Mutating a nanobody against a DjlA domain protein

The target was a co-chaperone DjlA N-terminal domain-containing protein from Hyphomicrobiales: MLDRFLSLITDLTEGPQEAFGDDDYRLAAAALLVHVMAVDGRVSDTERARIEAVLASGFALSAADTGRLIERAIDAEASADSWTSFADLLAKRLDEDGRRRIVDMMWSVVLADGAAAELEEAVVERAAALMGVEAPRR

The starting binder was a nanobody: EVQLVESGGGLVQAGGSLRLSCAASGSLSNIIIMGWYRQAPGKQRVVVASIFDVGLPDYSNSVKGRFTISRDNAKNTVYLQMNSLKPEDTAVYYCWLYKWGGKQYWGQGTQVTVSS

Predicted complex (target, then binder):
């Protein structure tokens, strides 16, 4: 009852909300991006903003939907037994072009970060290998 | 295929300003991120500033507050406004972009020299 009311208010002001269920490949992609940026700890505000920019562009999402996706992804990444489960899901769900796009998202956020690049690059290289995509080069 | 052409480098006194331009031509759809790297003599190439296609400028700590990256989509040009220049900013500055599909492009570079 309350959920229906809140959904109606959102529709009147912002339009329909994306749900990002557990089997949505966009959630798995966002969780990988969170993992890359959190390799040395919590995701900072700067790192969050990079993830938001690439998710919005790569999935054609509104700012509101992107914010919901990254919040879901933070929870999913923190709860997962292994980050490789996200890469495995993407490898099964996406064709080669789709898997390439995910690696491009990961690489673009690494390229924006000059300070911690070696650890982040290693994660991207491992994810690319799991998804059968050539690792990017600096 | 993309071509990147930098301009605006030169010799400037410490405390001065320069504005670099990077004109992009060719196949310009599907850009993820553009930016500027620099390479000082004897050093490796490092990121200076970047901007995603949807916005969001970002800067290395050494240039925050002094440099501003901006983009003019109508001209397919990215700019780097460099204020309060220091001798430590002396380097070759490279324009760079990355596209969906794993394609990277680099300019030929423009020299910036800051004298004390």

The site was a mostly helical surface, with target Ala49 to Gly58 on one side and target Arg101 to Ala112 on the other. The binder's second antigen-binding loop, CDR2, lay against target Ala49, Arg50 and Ala53. CDR3 gathered around target Asp104, Trp107 and Leu111, with CDR1 alongside. Residues are numbered sequentially along each chain, not by an antibody scheme. All structures and effects on binding here came from computation rather than experiment.

The first mutant had valine in place of binder Ile32, and it scored far below the starting design. This CDR1 isoleucine had rested against target Asp104 and Ser108, and the mutant could not be placed reliably on the target. Valine is just one carbon smaller, so the fit here may have depended on isoleucine's extra reach.

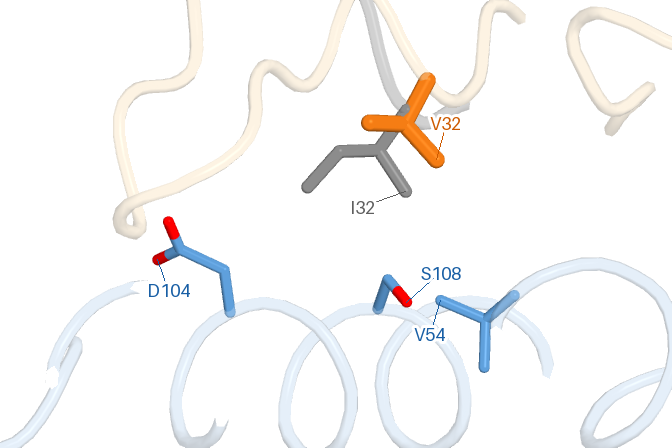
Valine (orange) in place of binder Ile32 (gray), laid onto the earlier pose, with target Val54, Asp104 and Ser108 in blue. In every panel, a dashed line is a polar contact in that particular model; the text counts only contacts that most of the models share.

The next mutant combined tyrosine in place of binder Phe52 with leucine in place of binder Lys103. It scored above the starting design, and both mutations were carried forward. In CDR2, the tyrosine kept the old ring's contacts with target Arg50 and Ala53, reached target Val54, and formed a hydrogen bond to the backbone of target Ser108. In CDR3, the leucine met target Arg137, whereas the lysine had lacked a lasting partner. Nearby CDR3 contacts shifted too, and either mutation could have supplied the gain.

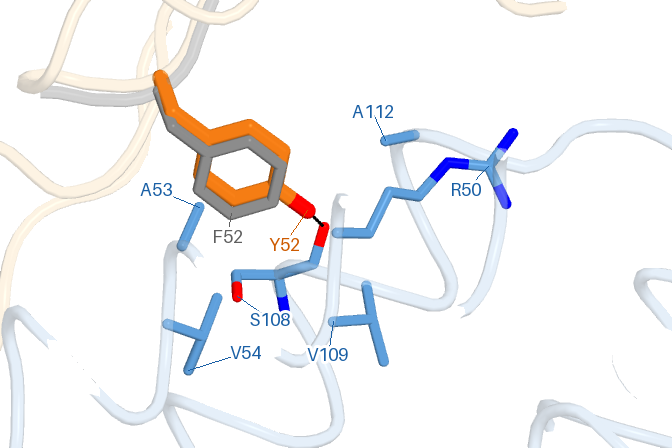
Tyrosine in place of binder Phe52, with target Arg50, Ala53, Val54 and Ser108.

Threonine in place of binder Val54 scored above the best design so far and was kept. Both side chains lay against target Ala53, so the contacts did not explain the gain. Threonine has valine's branched shape with a hydroxyl for one methyl, which might suit a CDR2 position partly open to water.

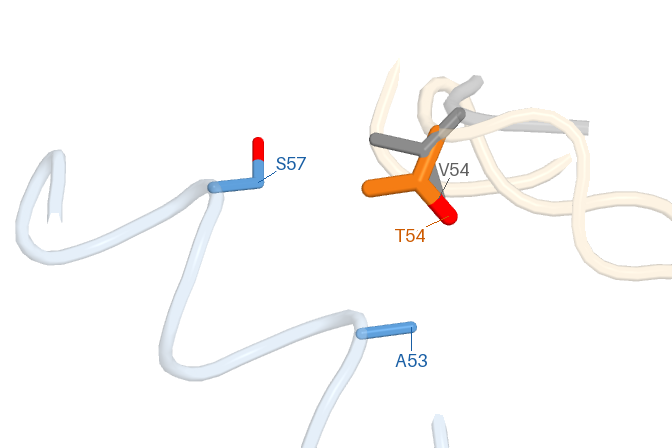
Threonine in place of binder Val54, with target Ala53 and Ser57.

With serine in place of binder Asp53, the mutant scored about level with the best design so far and was not adopted. The CDR2 aspartate had made a hydrogen bond to target Ser57, which the serine only grazed. That bond apparently added little, as is common where water can substitute for a partner.

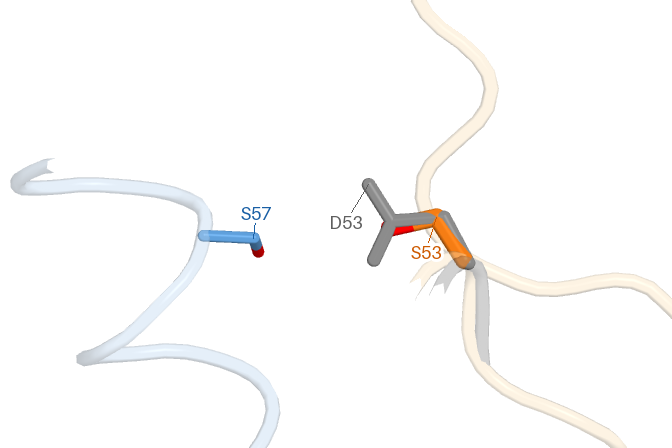
Serine in place of binder Asp53, with target Ser57.

A mutant with leucine in place of binder Ile33 and alanine in place of binder Tyr98 scored far below the best design so far. No dependable complex was predicted. The CDR1 isoleucine had only brushed target Ser108 and Ala112, while the CDR3 tyrosine had hydrogen-bonded to target Asp104 and pressed against target Trp107, Leu111 and Pro136. Losing the ring seemed the likelier cause, but this pair could not separate the two effects.

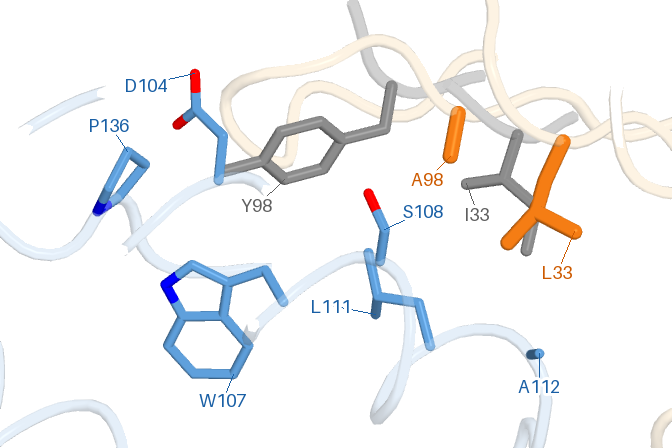
Alanine in place of binder Tyr98 and leucine in place of binder Ile33, with target Asp104, Trp107, Ser108, Leu111 and Ala112.

Serine in place of binder Lys99 scored below the best design so far. The CDR3 lysine had been in marginal contact with target Asp104, and the serine had no consistent partner. A positive charge near that aspartate may have helped even without a salt bridge. Binder Val47, in the framework, gained contacts with target Asp113 and Gly114, but these evidently did not make up the loss.

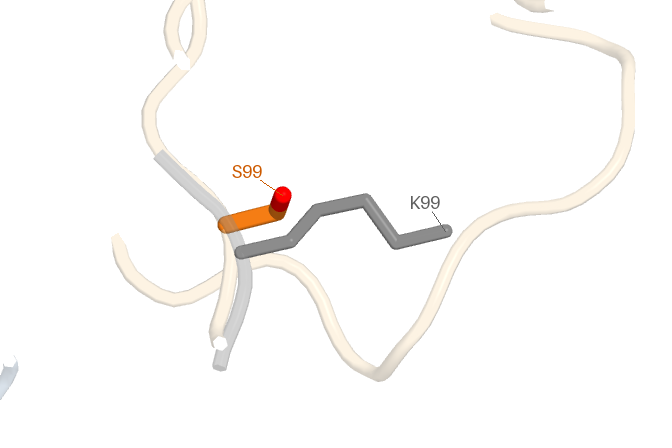
Serine in place of binder Lys99, with no target residue close enough to be drawn.

Serine in place of binder Tyr98 gave a mutant that scored far below the best design so far. Its position on the target was uncertain. Serine has a hydroxyl, but it is probably too short to reach target Asp104 and has no ring to cover target Trp107 and Leu111. Replacing this tyrosine alone was enough for a large drop.

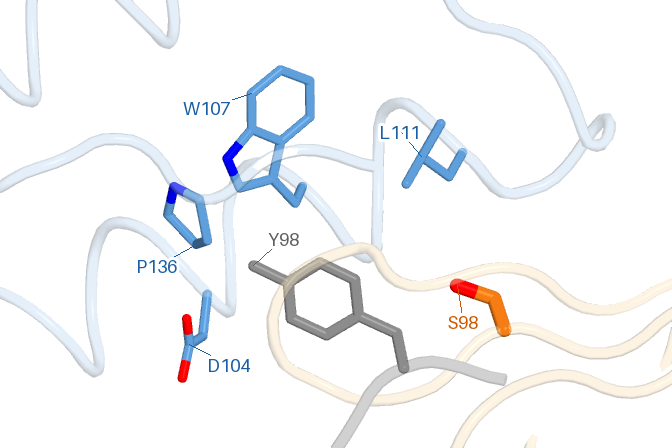
Serine in place of binder Tyr98, with target Asp104, Trp107, Leu111 and Pro136.

Serine in place of binder Asp53 returned alongside glycine in place of binder Asp58, and the pair scored about the same as the best design so far. The serine again gave up the hydrogen bond to target Ser57, and the glycine removed a CDR2 salt bridge with target Arg50. Surface charges must shed water to pair, which may explain why the bridge seemed dispensable. Neither mutation was kept.

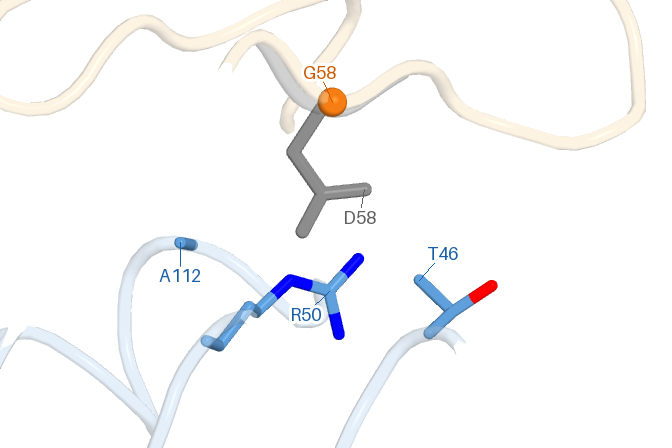
Glycine in place of binder Asp58, with target Thr46, Arg50 and Ala112.

Glycine in place of binder Ser50, together with asparagine in place of binder Gly101, scored far below the best design so far. The prediction yielded no convincing complex. The CDR2 serine had lightly touched target Ala112, and the CDR3 glycine had hydrogen-bonded through its backbone to target Asp104. An added side chain might have crowded CDR3, or the new glycine might have loosened CDR2; the pair left this open.

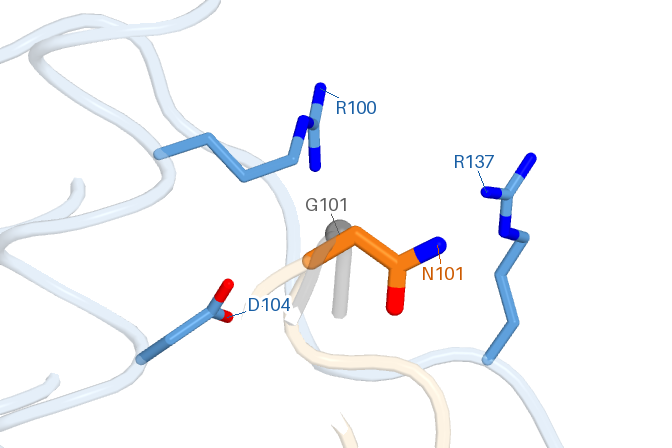
Asparagine in place of binder Gly101, laid onto the earlier pose, with target Arg100, Asp104 and Arg137.

The mutant with arginine in place of binder Tyr52 scored far below the best design so far, with no trustworthy placement on the target. The tyrosine had lain against target Arg50 and Ala53 while bonding to the backbone of target Ser108. Arginine removed the ring and would have brought a positive charge close to target Arg50, and both changes were plausible costs.

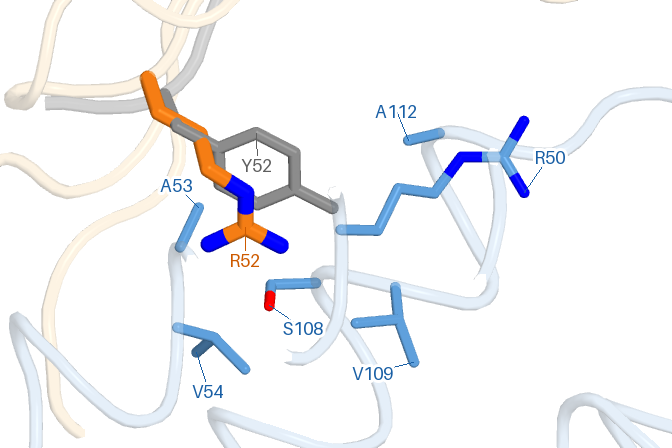
Arginine in place of binder Tyr52, laid onto the earlier pose, with target Arg50, Ala53, Val54 and Ser108.

Next came threonine in place of binder Tyr98 with lysine in place of binder Gln104, which scored far below the best design so far. No reliable arrangement emerged. The CDR3 glutamine had bonded to target Arg137 backbone to backbone, something lysine could in principle also do. The earlier serine mutant pointed to the missing tyrosine as sufficient cause, although the lysine may have contributed.

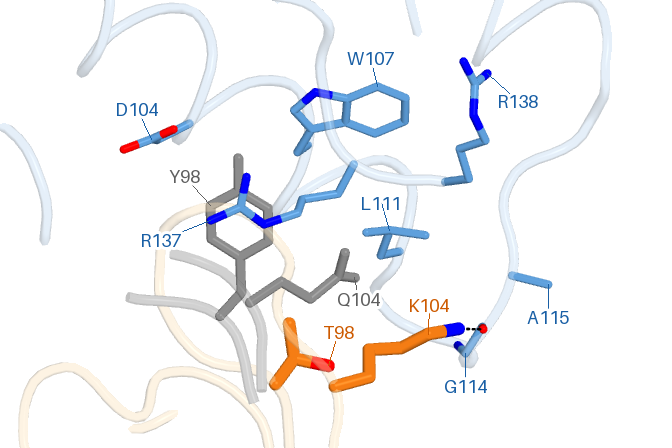
Threonine in place of binder Tyr98 and lysine in place of binder Gln104, with target Asp104, Trp107, Leu111 and Arg137.

With phenylalanine in place of binder Trp100 and serine in place of binder Gln104, the design scored far below the best so far. It could not be positioned with confidence. The CDR3 tryptophan had spanned both sides of the site, touching target Gly58, Arg101, Asp104 and Met105. A smaller ring may have failed to fill that space, though its effect was not separated from the serine's.

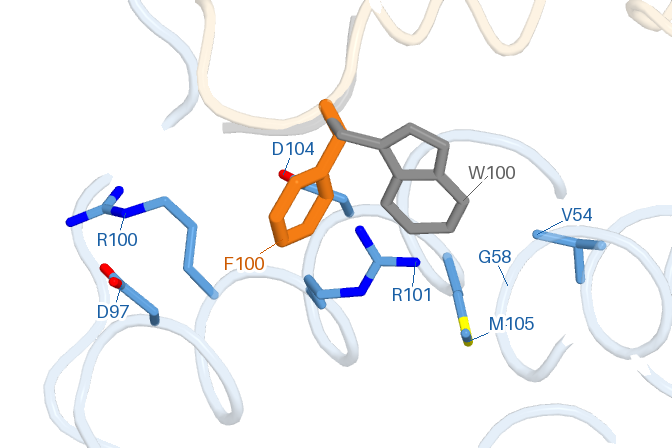
Phenylalanine in place of binder Trp100, laid onto the earlier pose, with target Gly58, Arg101, Asp104 and Met105.

Glutamate in place of binder Tyr52 scored far below the best design so far and left the complex poorly defined. A negative charge might have been expected to suit target Arg50, yet both signs of charge had now fared badly. The position appeared to need a neutral ring to lie against target Ala53 and the arginine's side chain.

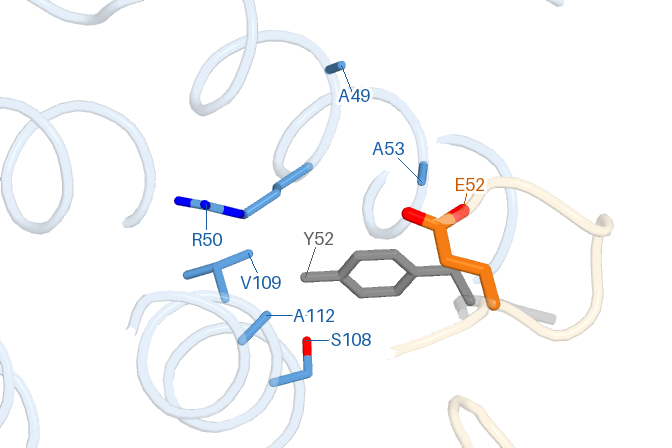
Glutamate in place of binder Tyr52, laid onto the earlier pose, with target Arg50, Ala53, Ser108 and Ala112.

Glycine in place of binder Leu103 scored above the best design so far and was carried forward. By this stage the leucine only skimmed target Arg137, and the glycine made no lasting contact. Elsewhere, binder Val47 settled against target Asp113 and Gly114, and binder Ser50 bonded to the backbone of target Ala112. Binder Ile32, Tyr37 and Tyr98 lost contacts with target Asp104, Leu111 and Pro136, respectively. Glycine's flexibility may have let CDR3 relax and the binder reseat itself.

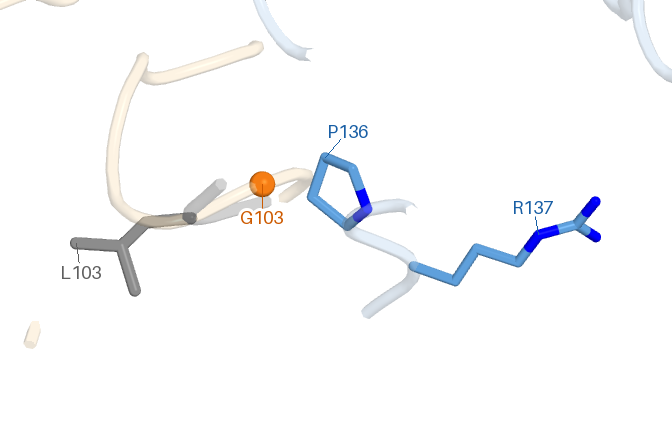
Glycine in place of binder Leu103, with target Pro136 and Arg137.

A mutant carrying phenylalanine in place of binder Tyr98 scored far below the best design so far. The ring still covered target Asp104, Trp107 and Leu111 and even added target Ser108 and Pro136, but the hydrogen bond to target Asp104 was gone. Other contacts rearranged, and binder Ser50 lost its bond to target Ala112. Taken with the smaller replacements, this suggested that the position needed both the ring and the hydroxyl at its tip.

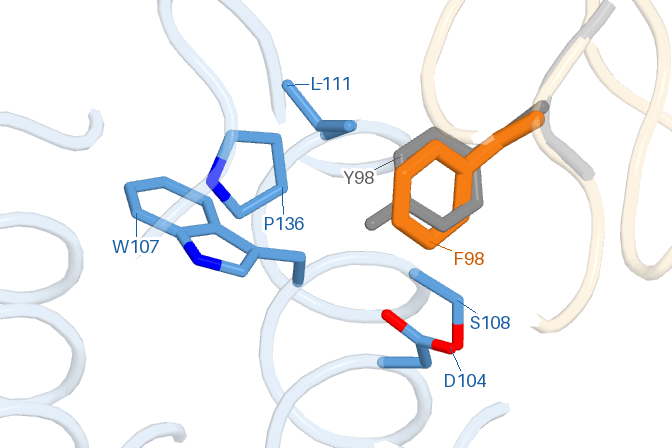
Phenylalanine in place of binder Tyr98, with target Asp104, Trp107, Ser108, Leu111 and Pro136.

Putting phenylalanine back in place of binder Tyr52 scored below the best design so far. The ring kept all its packing partners but lost the hydrogen bond to the backbone of target Ser108, and binder Tyr98 lost its packing against target Asp104. This single mutation isolated a benefit from the hydroxyl. The drop was milder than with either charged residue, consistent with the ring doing much of the work.

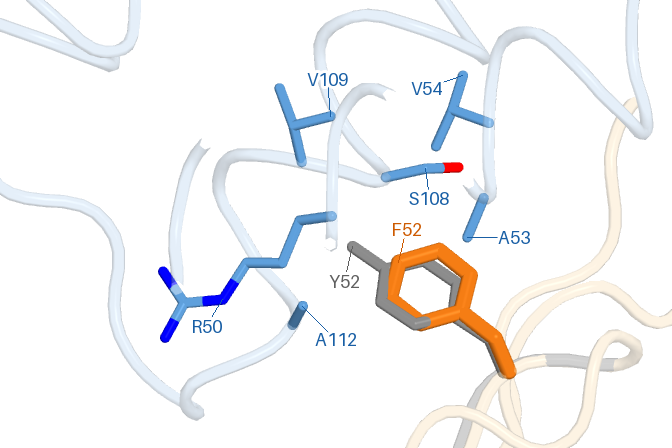
Phenylalanine in place of binder Tyr52, with target Arg50, Ala53, Val54, Ser108 and Ala112.

Arginine in place of binder Trp100 scored far below the best design so far, and no credible complex was found. The tryptophan had nestled among target Val54, Ser57, Gly58, Arg101 and Met105, with hydrogen bonds to target Ser108 and the backbone of target Asp104. Arginine can donate hydrogen bonds too, but it probably could not replace that broad, largely nonpolar surface.

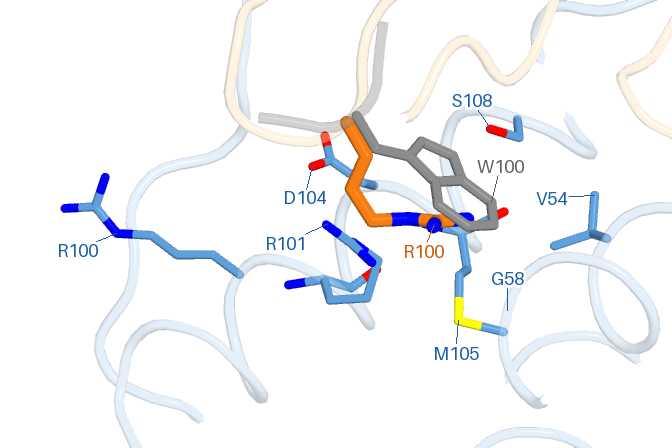
Arginine in place of binder Trp100, laid onto the earlier pose, with target Val54, Gly58, Arg101, Asp104 and Met105.

The best design overall had tyrosine in place of binder Phe52, threonine in place of binder Val54 and glycine in place of binder Lys103. It scored far above the starting design, and its interface was predicted with confidence.

Its sequence was: EVQLVESGGGLVQAGGSLRLSCAASGSLSNIIIMGWYRQAPGKQRVVVASIYDTGLPDYSNSVKGRFTISRDNAKNTVYLQMNSLKPEDTAVYYCWLYKWGGGQYWGQGTQVTVSS

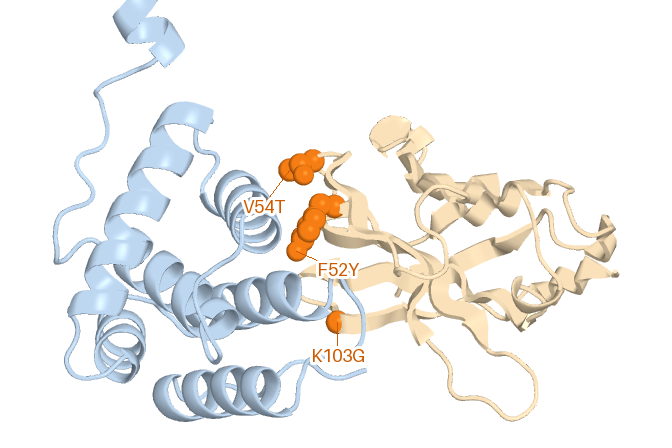
The whole final complex, with the target in pale blue, the binder in pale orange and the side chains that differ from the start as orange spheres.

Against this target, the predictions favored a binder built around three aromatic residues. Binder Tyr98 covered target Trp107 and Leu111 while bonding to target Asp104, and even phenylalanine was a poor substitute. Binder Tyr52 lay against target Arg50, Ala53 and Val54 and bonded to the backbone of target Ser108. Binder Trp100 bridged the two sides of the site with its large ring. In supporting positions, the predictions preferred the binder's Ile32 to valine, Lys99 to serine, Thr54 to valine and Gly103 to leucine. Binder Ser50 and Gly101 seemed worth keeping, although they were only changed together, while binder Asp53 and Asp58 appeared to matter little. For predicted binding, the main things to avoid were a charged residue at binder position 52, arginine at 100, a shorter side chain at 32 or 98, and the loss of either key tyrosine's hydroxyl.